Editing a minibinder against Bacteriocin-protection, YdeI or OmpD-Associated

The target is the protein Bacteriocin-protection, YdeI or OmpD-Associated.

Target sequence: MKFRTTVILGGKTATGIPVPPEVVASLGSGKKPAVKVTINGYTYASTVAVMGGQFMLPLSAENRKGAGVSAGEEIEVELAPDNEPREVAVPPDFSEALDREPAARSFFDGLSYSNKRRFVLSIEDAKTAETRQRRISKSVQTLSEGRIQ

Starting binder sequence: SAAERRRERLLDEYEELARDLAEKARDEAEEYGSRRARRLRRRLLRIARRIKSRKGITLKEAYQTVMELNVEFAELAQKLRRRAAEAAADNQ

Predicted complex (target, then binder):
């Protein structure tokens, strides 16, 4: 995925790289894909943001230096998908309870990493099996209602 | 007016980005035990609330502040991952 763009200055020192919508679409990960960015042979990881009606990649001072680029410069950018997944390990008993309630499973699977982790930690922090089971049941009920903790 | 509606849509967009970054900063703080990520999350939530209130903030100020915090988050996330990779390599 190669394209040409111009480094923009979005604040006093903050720079960014506008990304064409067709390039974002071609990555197949929605509007905010995680990517590997290569400029002048320098590669770093970043995440696309929507900003000012545009897709934008942040470009730190460190990465400007590594890539040898400056604000206002036209550059060639190569993007590749960054397949570094952030997965929450769901305990088997919680997973089984979620599977018995499809609405809860669906809602849970759509949650952010942080929100998934909060449910799991609450269950894992239980000191007794009785408390653990109560927290599993309450979590599934909350999730089936489309709510988070 | 059309201009006012466009301003409102852009401010909503900037608020959304700030809140998304705050959630990511929370993830980084929890995963890596980072005080800098926790502090960055608080700054992101503060600007999101300020944008939501519409008081005392221009469209330009909202854009610039959120852009600056986005760059700061990207830099911090890169540093945290690099340190974790170095620690894993040293333990091998």
């Amino acid at each position: 995925m190669k394209f040409r763009t111009t480094v923009i200055l979005g604040g006093k020192t903050a720079t960014g790289i506008p990304v064409p919508p067709e390039v974002v679409a071609s990555l197949g990960s929605g509007k905010k894909p995680a990517v590997k960015v290569t400029i002048n042979g320098y590669t770093y990881a970043s995440t696309v943001a929507v900003m000012g009606g545009q897709f934008m990649l942040p470009l730190s001072a460190e990465n400007r230096k590594g890539a040898g680029v400056s604000a206002g410069e036209e550059i060639e950018v190569e993007l590749a998908p960054d397949n570094e997944p952030r997965e929450v390990a769901v305990p088997p008993d919680f997973s089984e309870a979620l599977d018995r309630e499809p609405a809860a499973r669906s809602f849970f699977d759509g949650l952010s990493y942080s929100n998934k982790r909060r449910f799991v930690l609450s269950i894992e922090d239980a000191k007794t099996a009785e408390t653990r089971q109560r927290r599993i049941s309450k979590s599934v009920q909350t999730l089936s209602e489309g709510r988070i903790q | 007016s059309a201009a006012e509606r466009r301003r409102e849509r852009l401010l909503d967009e900037y608020e959304e980005l700030a809140r998304d970054l705050a959630e990511k900063a929370r993830d980084e703080a929890e995963e890596y035990g980072s005080r800098r990520a926790r502090r960055l999350r608080r700054r992101l939530l503060r600007i999101a609330r300020r944008i939501k209130s519409r008081k005392g903030i221009t469209l330009k100020e909202a854009y610039q502040t959120v852009m600056e915090l986005n760059v700061e988050f990207a830099e911090l996330a890169q540093k945290l991952r690099r340190r974790a990779a170095e620690a894993a390599a040293d333990n091998q």

All structures here are computed, and each outcome is a prediction made from the modelled interface rather than a measurement.

The first design makes the edit p.Glu31Tyr in helix 1 of the binder, where the glutamate forms a salt bridge with target Arg86. The edit is computed to be favorable, and this becomes the working design. Tyr31 lies against target Arg86 and Tyr113, and binder Glu30 also reaches Tyr113. Broader packing may more than repay the lost charge pair.

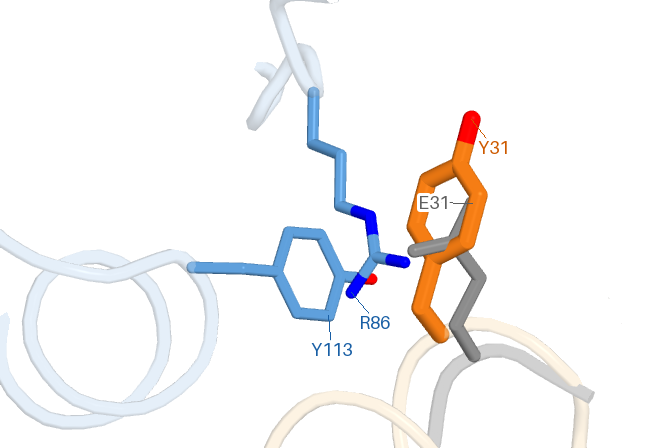
The p.Glu31Tyr edit, with the old side chain in gray, the new one in orange, and target Arg86 and Tyr113 in blue. These views use one predicted model apiece and draw its polar contacts as dashes; a bond that most other predictions lack is treated as absent in the text.

Next, p.Gln64Ala shortens a helix 3 residue that rests on target Gly11. The modelled interaction gets weaker, so Gln64 stays. Alanine only grazes target Gly10 and Gly11, and is probably too short to cover this stretch of backbone.

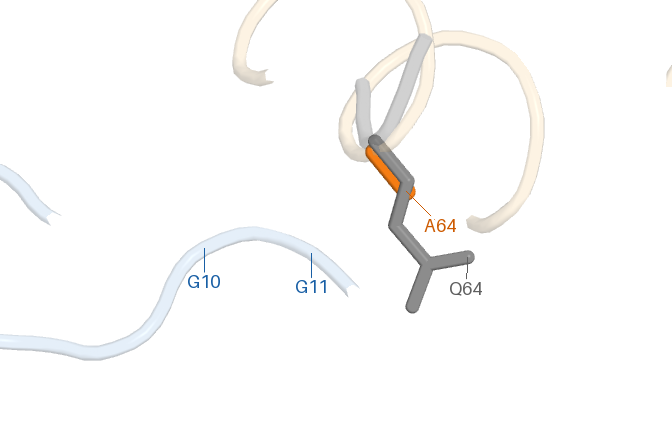
The p.Gln64Ala edit beside target Gly10 and Gly11.

The edits p.Arg26Tyr/p.Tyr32Phe/p.Glu75Asp come together. In helix 1, Arg26 touches target Ser114 near the like charge of Arg118, and Tyr32 brushes target Arg86. In helix 3, Glu75 meets target Ser60. The predicted effect is negative, and the set is dropped. Tyr26 and Phe32 keep the old packing, while Asp75 hydrogen bonds to target Ser60 but sits near target Glu62. Repulsion between the acids may contribute, though no edit is isolated.

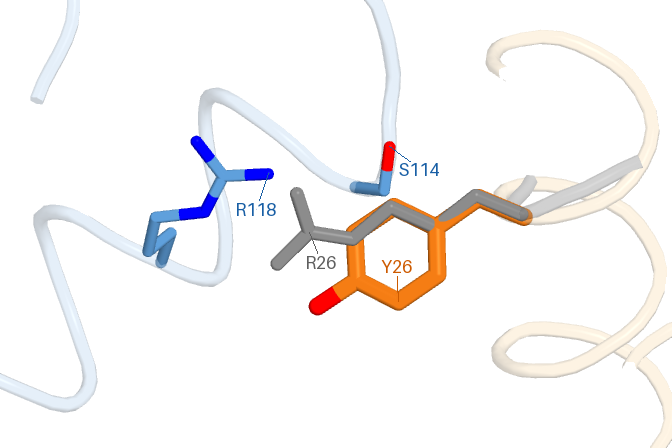
The p.Arg26Tyr edit with target Ser114 and Arg118.

With p.Tyr31Glu/p.Gln64Tyr, the binder gives up the ring lying against target Arg86 and Tyr113, and the glutamine touching target Gly11. This design is much less likely to bind, by the model, and is set aside. Glu31 hydrogen bonds to target Tyr113 and Tyr64 covers target Gly10 and Gly11, but binder Arg26 and Glu30 lose packing around target Tyr113 and Ser114. Undoing the earlier gain probably explains part of the drop.

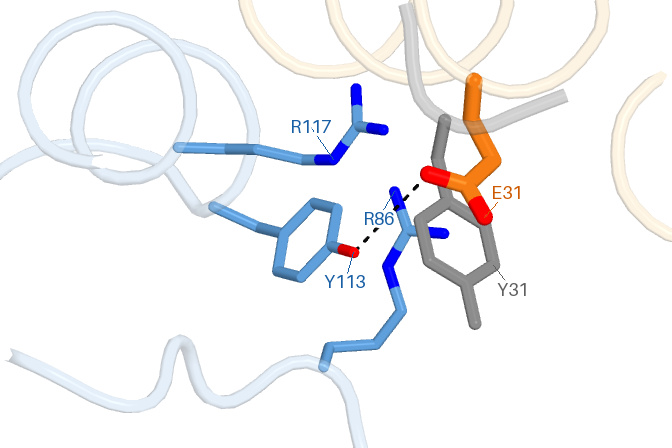
The p.Tyr31Glu edit among target Arg86, Tyr113 and Arg117.

In helix 1, p.Leu17Val trims a side chain that contacts target Ala49 and Met51. It is predicted to be harmless but brings no gain, so Leu17 remains. Valine keeps only the Met51 contact, suggesting that reaching Ala49 from here matters little.

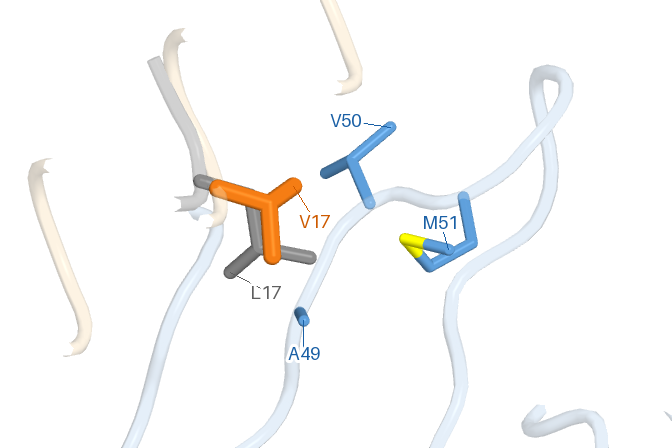
The p.Leu17Val edit facing target Ala49, Val50 and Met51.

The pair p.Asp20Glu/p.Val66Arg alters a helix 1 salt bridge to target Lys32 and a helix 3 contact with target Met51. It is computed to be strongly unfavorable and is discarded. The model cannot place the binder reliably, so the new contacts are unknown. Forcing a long, charged arginine against methionine is a plausible cause, but the longer acid may share the blame.

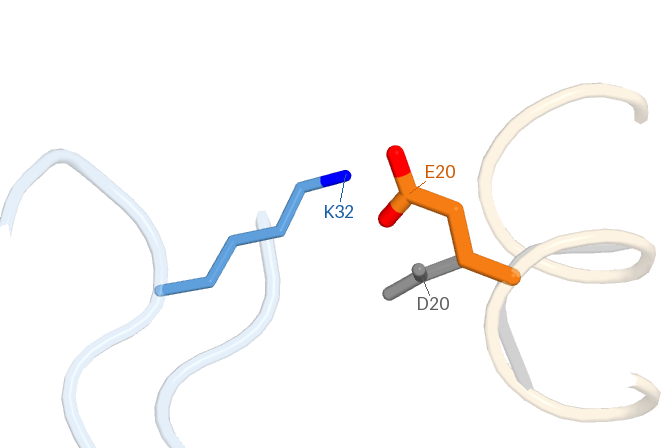
The p.Asp20Glu edit near target Lys32, with the variant overlaid on the earlier design's pose.

On its own, p.Arg26Leu replaces the arginine that touches target Ser114 close to target Arg118. The modelled interaction is essentially unchanged, and Arg26 is retained. Leucine still meets Ser114 and removes the pairing of like charges, so that repulsion seems to cost little.

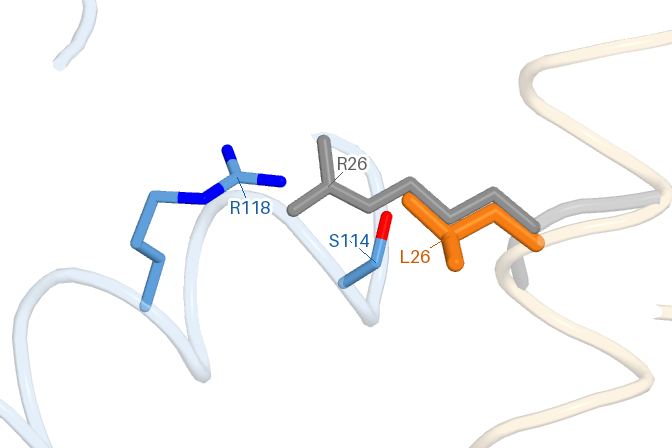
The p.Arg26Leu edit beside target Ser114 and Arg118.

The next design carries p.Asp27Ala/p.Ala74Val. Asp27, in helix 1, touches target Tyr113 and hydrogen bonds to both the backbone and side chain of target Ser114. Ala74, in helix 3, sits against target Pro58. The pair is predicted to be very harmful and is not kept. No dependable arrangement of the complex emerges. Alanine cannot make the aspartate's hydrogen bonds, and valine may crowd the proline; either could be responsible.

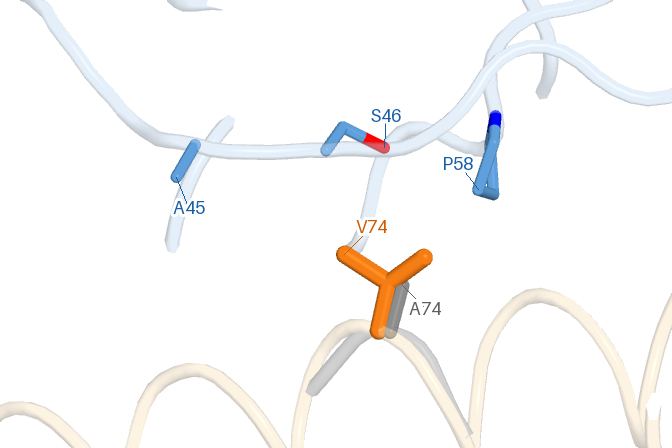
The p.Ala74Val edit by target Ala45, Ser46 and Pro58, superimposed on the earlier design's pose.

In p.Glu28Tyr/p.Tyr31Glu/p.Leu59Ala, helix 1 loses the salt bridge from Glu28 to target Arg86 and the ring resting on target Arg86 and Tyr113. Binder Leu59, in helix 3, has no lasting target contact. The modelled interaction gets much weaker, and the working design stands. Tyr28 now leans on Arg86 while Glu31 supplies the salt bridge, but binder Arg26 and Glu30 again lose packing. Removing Tyr31 likely contributes, and Ala59 might loosen the binder's own fold.

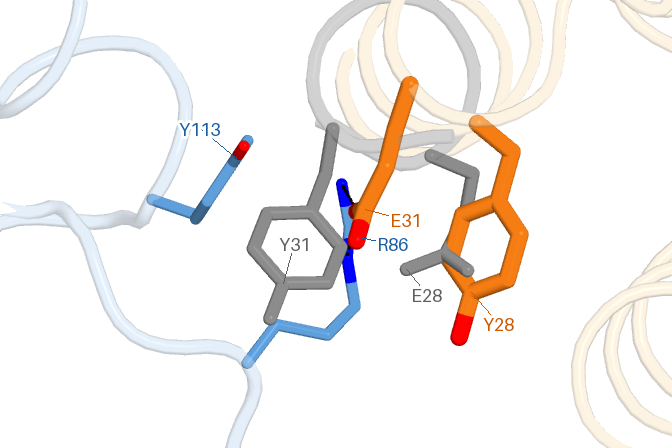
The p.Tyr31Glu and p.Glu28Tyr edits with target Arg86 and Tyr113.

Another combination is p.Tyr31Glu/p.Met67Phe. Tyr31 contacts target Arg86 and Tyr113, while Met67, in helix 3, touches target Gly10, Thr15 and Met51. The predicted effect is positive, and both edits enter the working design. Glu31 regains its salt bridge to Arg86. Phe67 keeps the methionine's partners and adds target Ile8, Ala14, Gly16 and Met56. Since this design differs from the start only at position 67, phenylalanine earns the credit, probably by filling a largely nonpolar patch on the target's strands.

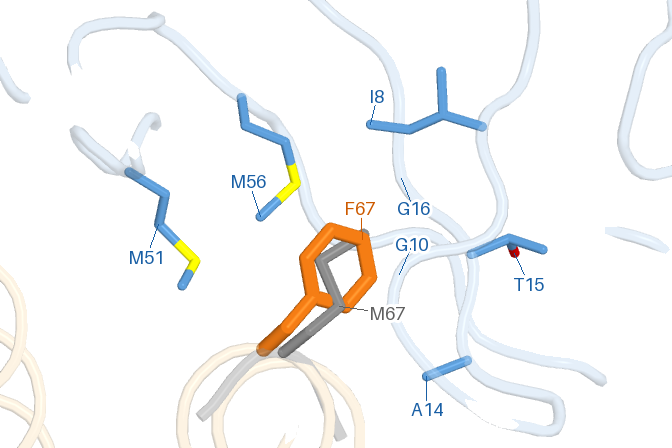
The p.Met67Phe edit amid target Ile8, Gly10, Ala14, Thr15, Gly16, Met51 and Met56.

Back in helix 1, p.Tyr14Arg/p.Lys24Gly replaces a tyrosine lying on target Met51 and Gly52 and a lysine that just reaches target Thr47. By the model, the design is far less likely to bind, and it is dropped. Its placement is too uncertain to read contacts from. Arginine may suit the uncharged surface poorly, and glycine may destabilize the helix.

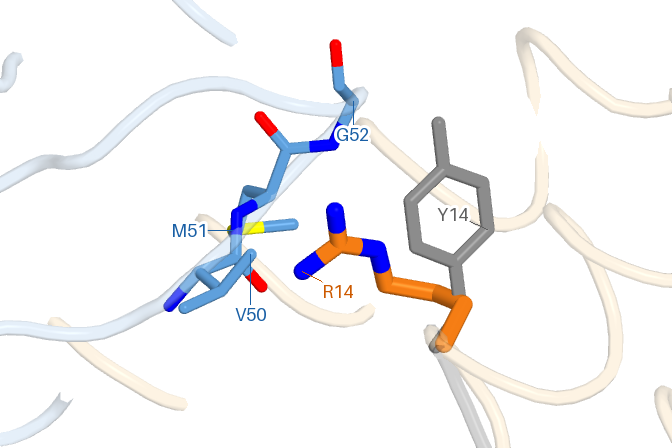
The p.Tyr14Arg edit near target Val50, Met51 and Gly52, overlaid on the earlier design's pose.

The edits p.Glu13Arg/p.Phe67Tyr follow. Glu13, in helix 1, touches target Val50 and Met51 and hydrogen bonds to the backbone of target Gly52 and Gly53. Phe67 occupies the patch around target Ile8 and Met56. The predicted effect is strongly negative, and neither edit is kept. The model settles on no trustworthy complex. Arginine cannot accept hydrogen bonds as glutamate does, and the tyrosine hydroxyl may be buried without a partner, but the two effects cannot be separated.

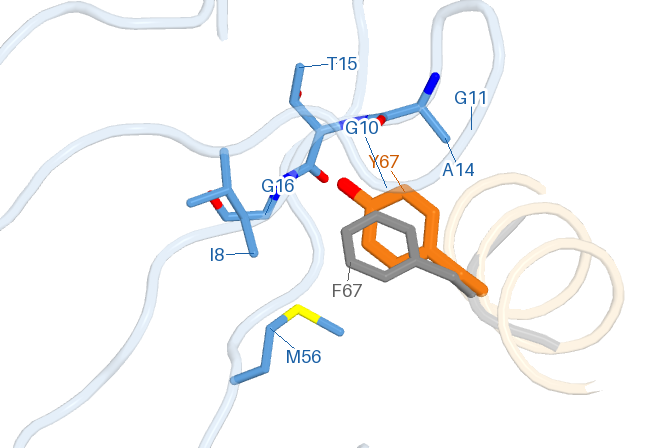
The p.Phe67Tyr edit on the earlier design's pose, with target Ile8, Gly10, Gly11, Ala14, Thr15, Gly16 and Met56.

Along helix 3, p.Gln64Lys/p.Glu68Ile/p.Asn70Trp changes three neighbors of Phe67. Gln64 now only skims target Gly10 and Gly11, Glu68 touches target Gly11 and Ala14 and hydrogen bonds to the backbone of target Lys12, and Asn70 meets target Pro58. The modelled interaction gets stronger, and all three edits join the working design. Lys64 rests on target Gly11, Ile68 on target Gly11, Lys12 and Ala14, and Trp70 spans target Ala49, Met51, Met56, Leu57 and Pro58. Greater nonpolar burial is the likely reason, though each edit's share is unknown.

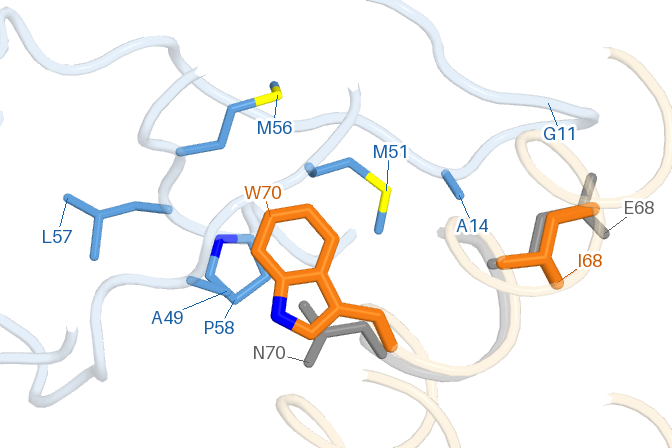
The p.Asn70Trp and p.Glu68Ile edits with target Gly11, Ala14, Ala49, Met51, Met56, Leu57 and Pro58.

In helix 1, p.Arg26Val/p.Glu28Tyr removes an arginine now touching target Arg118 and a glutamate paired with target Arg86. The change is computed to be about neutral and is not carried forward. Neither new residue holds a target contact, and the salt bridge from binder Asp20 to target Lys32 also disappears. These charged contacts appear dispensable here, unless losses and relieved repulsion cancel out.

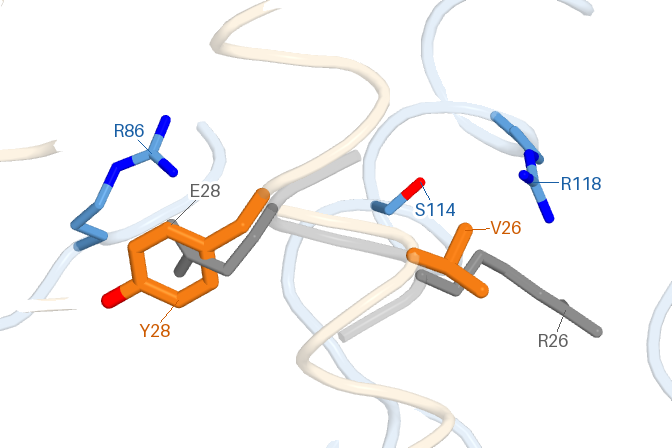
The p.Arg26Val and p.Glu28Tyr edits with target Arg86, Ser114 and Arg118.

The single edit p.Trp70Tyr exchanges the helix 3 ring that covers target Ala49, Met51, Met56, Leu57 and Pro58. It is predicted to be harmful, so Trp70 stays. Tyrosine hydrogen bonds to the backbone of target Thr47, Ala49 and Met56, but keeps packing only with Ala49 and Pro58. Broad nonpolar coverage seems worth more at this site than added hydrogen bonds.

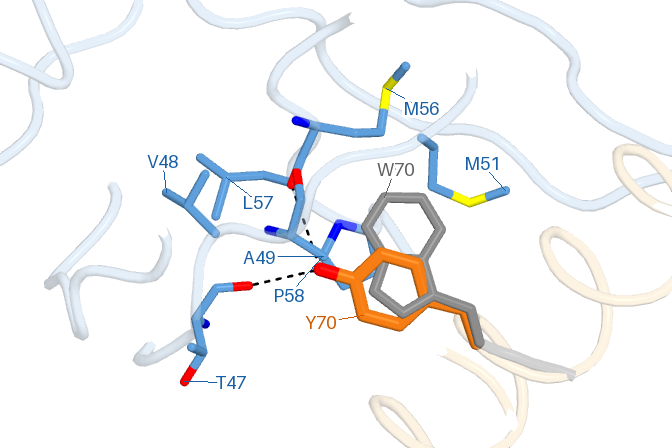
The p.Trp70Tyr edit among target Thr47, Val48, Ala49, Met51, Met56, Leu57 and Pro58.

One helical turn away, p.Phe67His replaces the ring seated among target Ile8, Gly10, Ala14, Thr15, Gly16, Met51 and Met56. It is computed to be unfavorable, and Phe67 is retained. Histidine gains a hydrogen bond to the Thr15 backbone but loses Ile8, Gly16 and Met56. The smaller, more polar ring probably fills the patch less well.

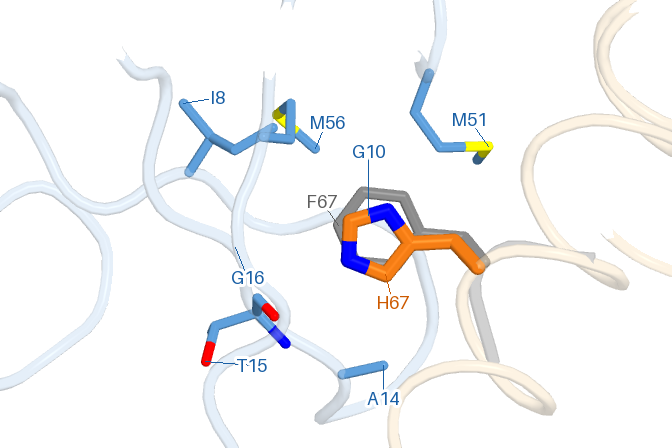
The p.Phe67His edit amid target Ile8, Gly10, Ala14, Thr15, Gly16, Met51 and Met56.

The best design overall carries p.Gln64Lys/p.Met67Phe/p.Glu68Ile/p.Asn70Trp, with position 31 back at its original glutamate. By the model, it is far more likely to bind than the start, and its interface is predicted with confidence.

Final binder sequence: SAAERRRERLLDEYEELARDLAEKARDEAEEYGSRRARRLRRRLLRIARRIKSRKGITLKEAYKTVFILWVEFAELAQKLRRRAAEAAADNQ

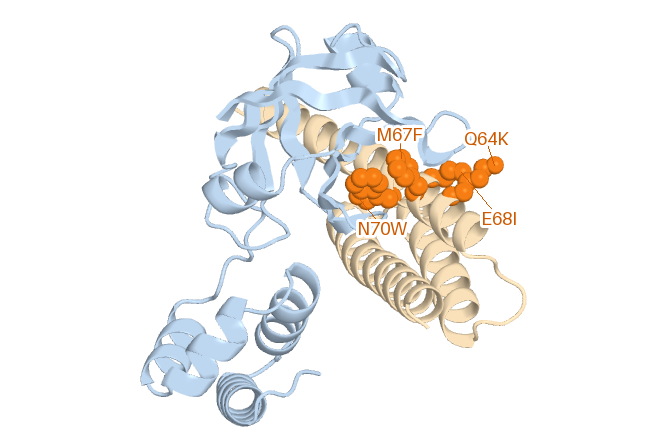
The final complex, with the target in pale blue, the binder in pale orange, and side chains that differ from the start as orange spheres.

The predictions favor a binder whose helix 3 lays large nonpolar side chains across the target's strands around Met51, Met56 and Pro58. The clearest preferences are phenylalanine at binder position 67, over methionine or histidine, and tryptophan at 70, over tyrosine. Isoleucine at 68 and lysine at 64 are supported only as part of a group, although 64 appears to need more reach than alanine offers.

In helix 1, tyrosine at 31 is predicted to help but is untested alongside Phe67, while positions 17 and 26 tolerate some smaller nonpolar residues. Binder Glu13 and Asp27, which hydrogen bond to the target's backbone, seem worth preserving, as do Tyr14 and Val66 near target Met51 and the small Ala74 against target Pro58, though that evidence comes only from combined edits. With the same caution, the predictions argue against arginine around target Met51 and glycine within helix 1. More directly, they disfavor trading nonpolar coverage at binder positions 67 and 70 for hydrogen bonds.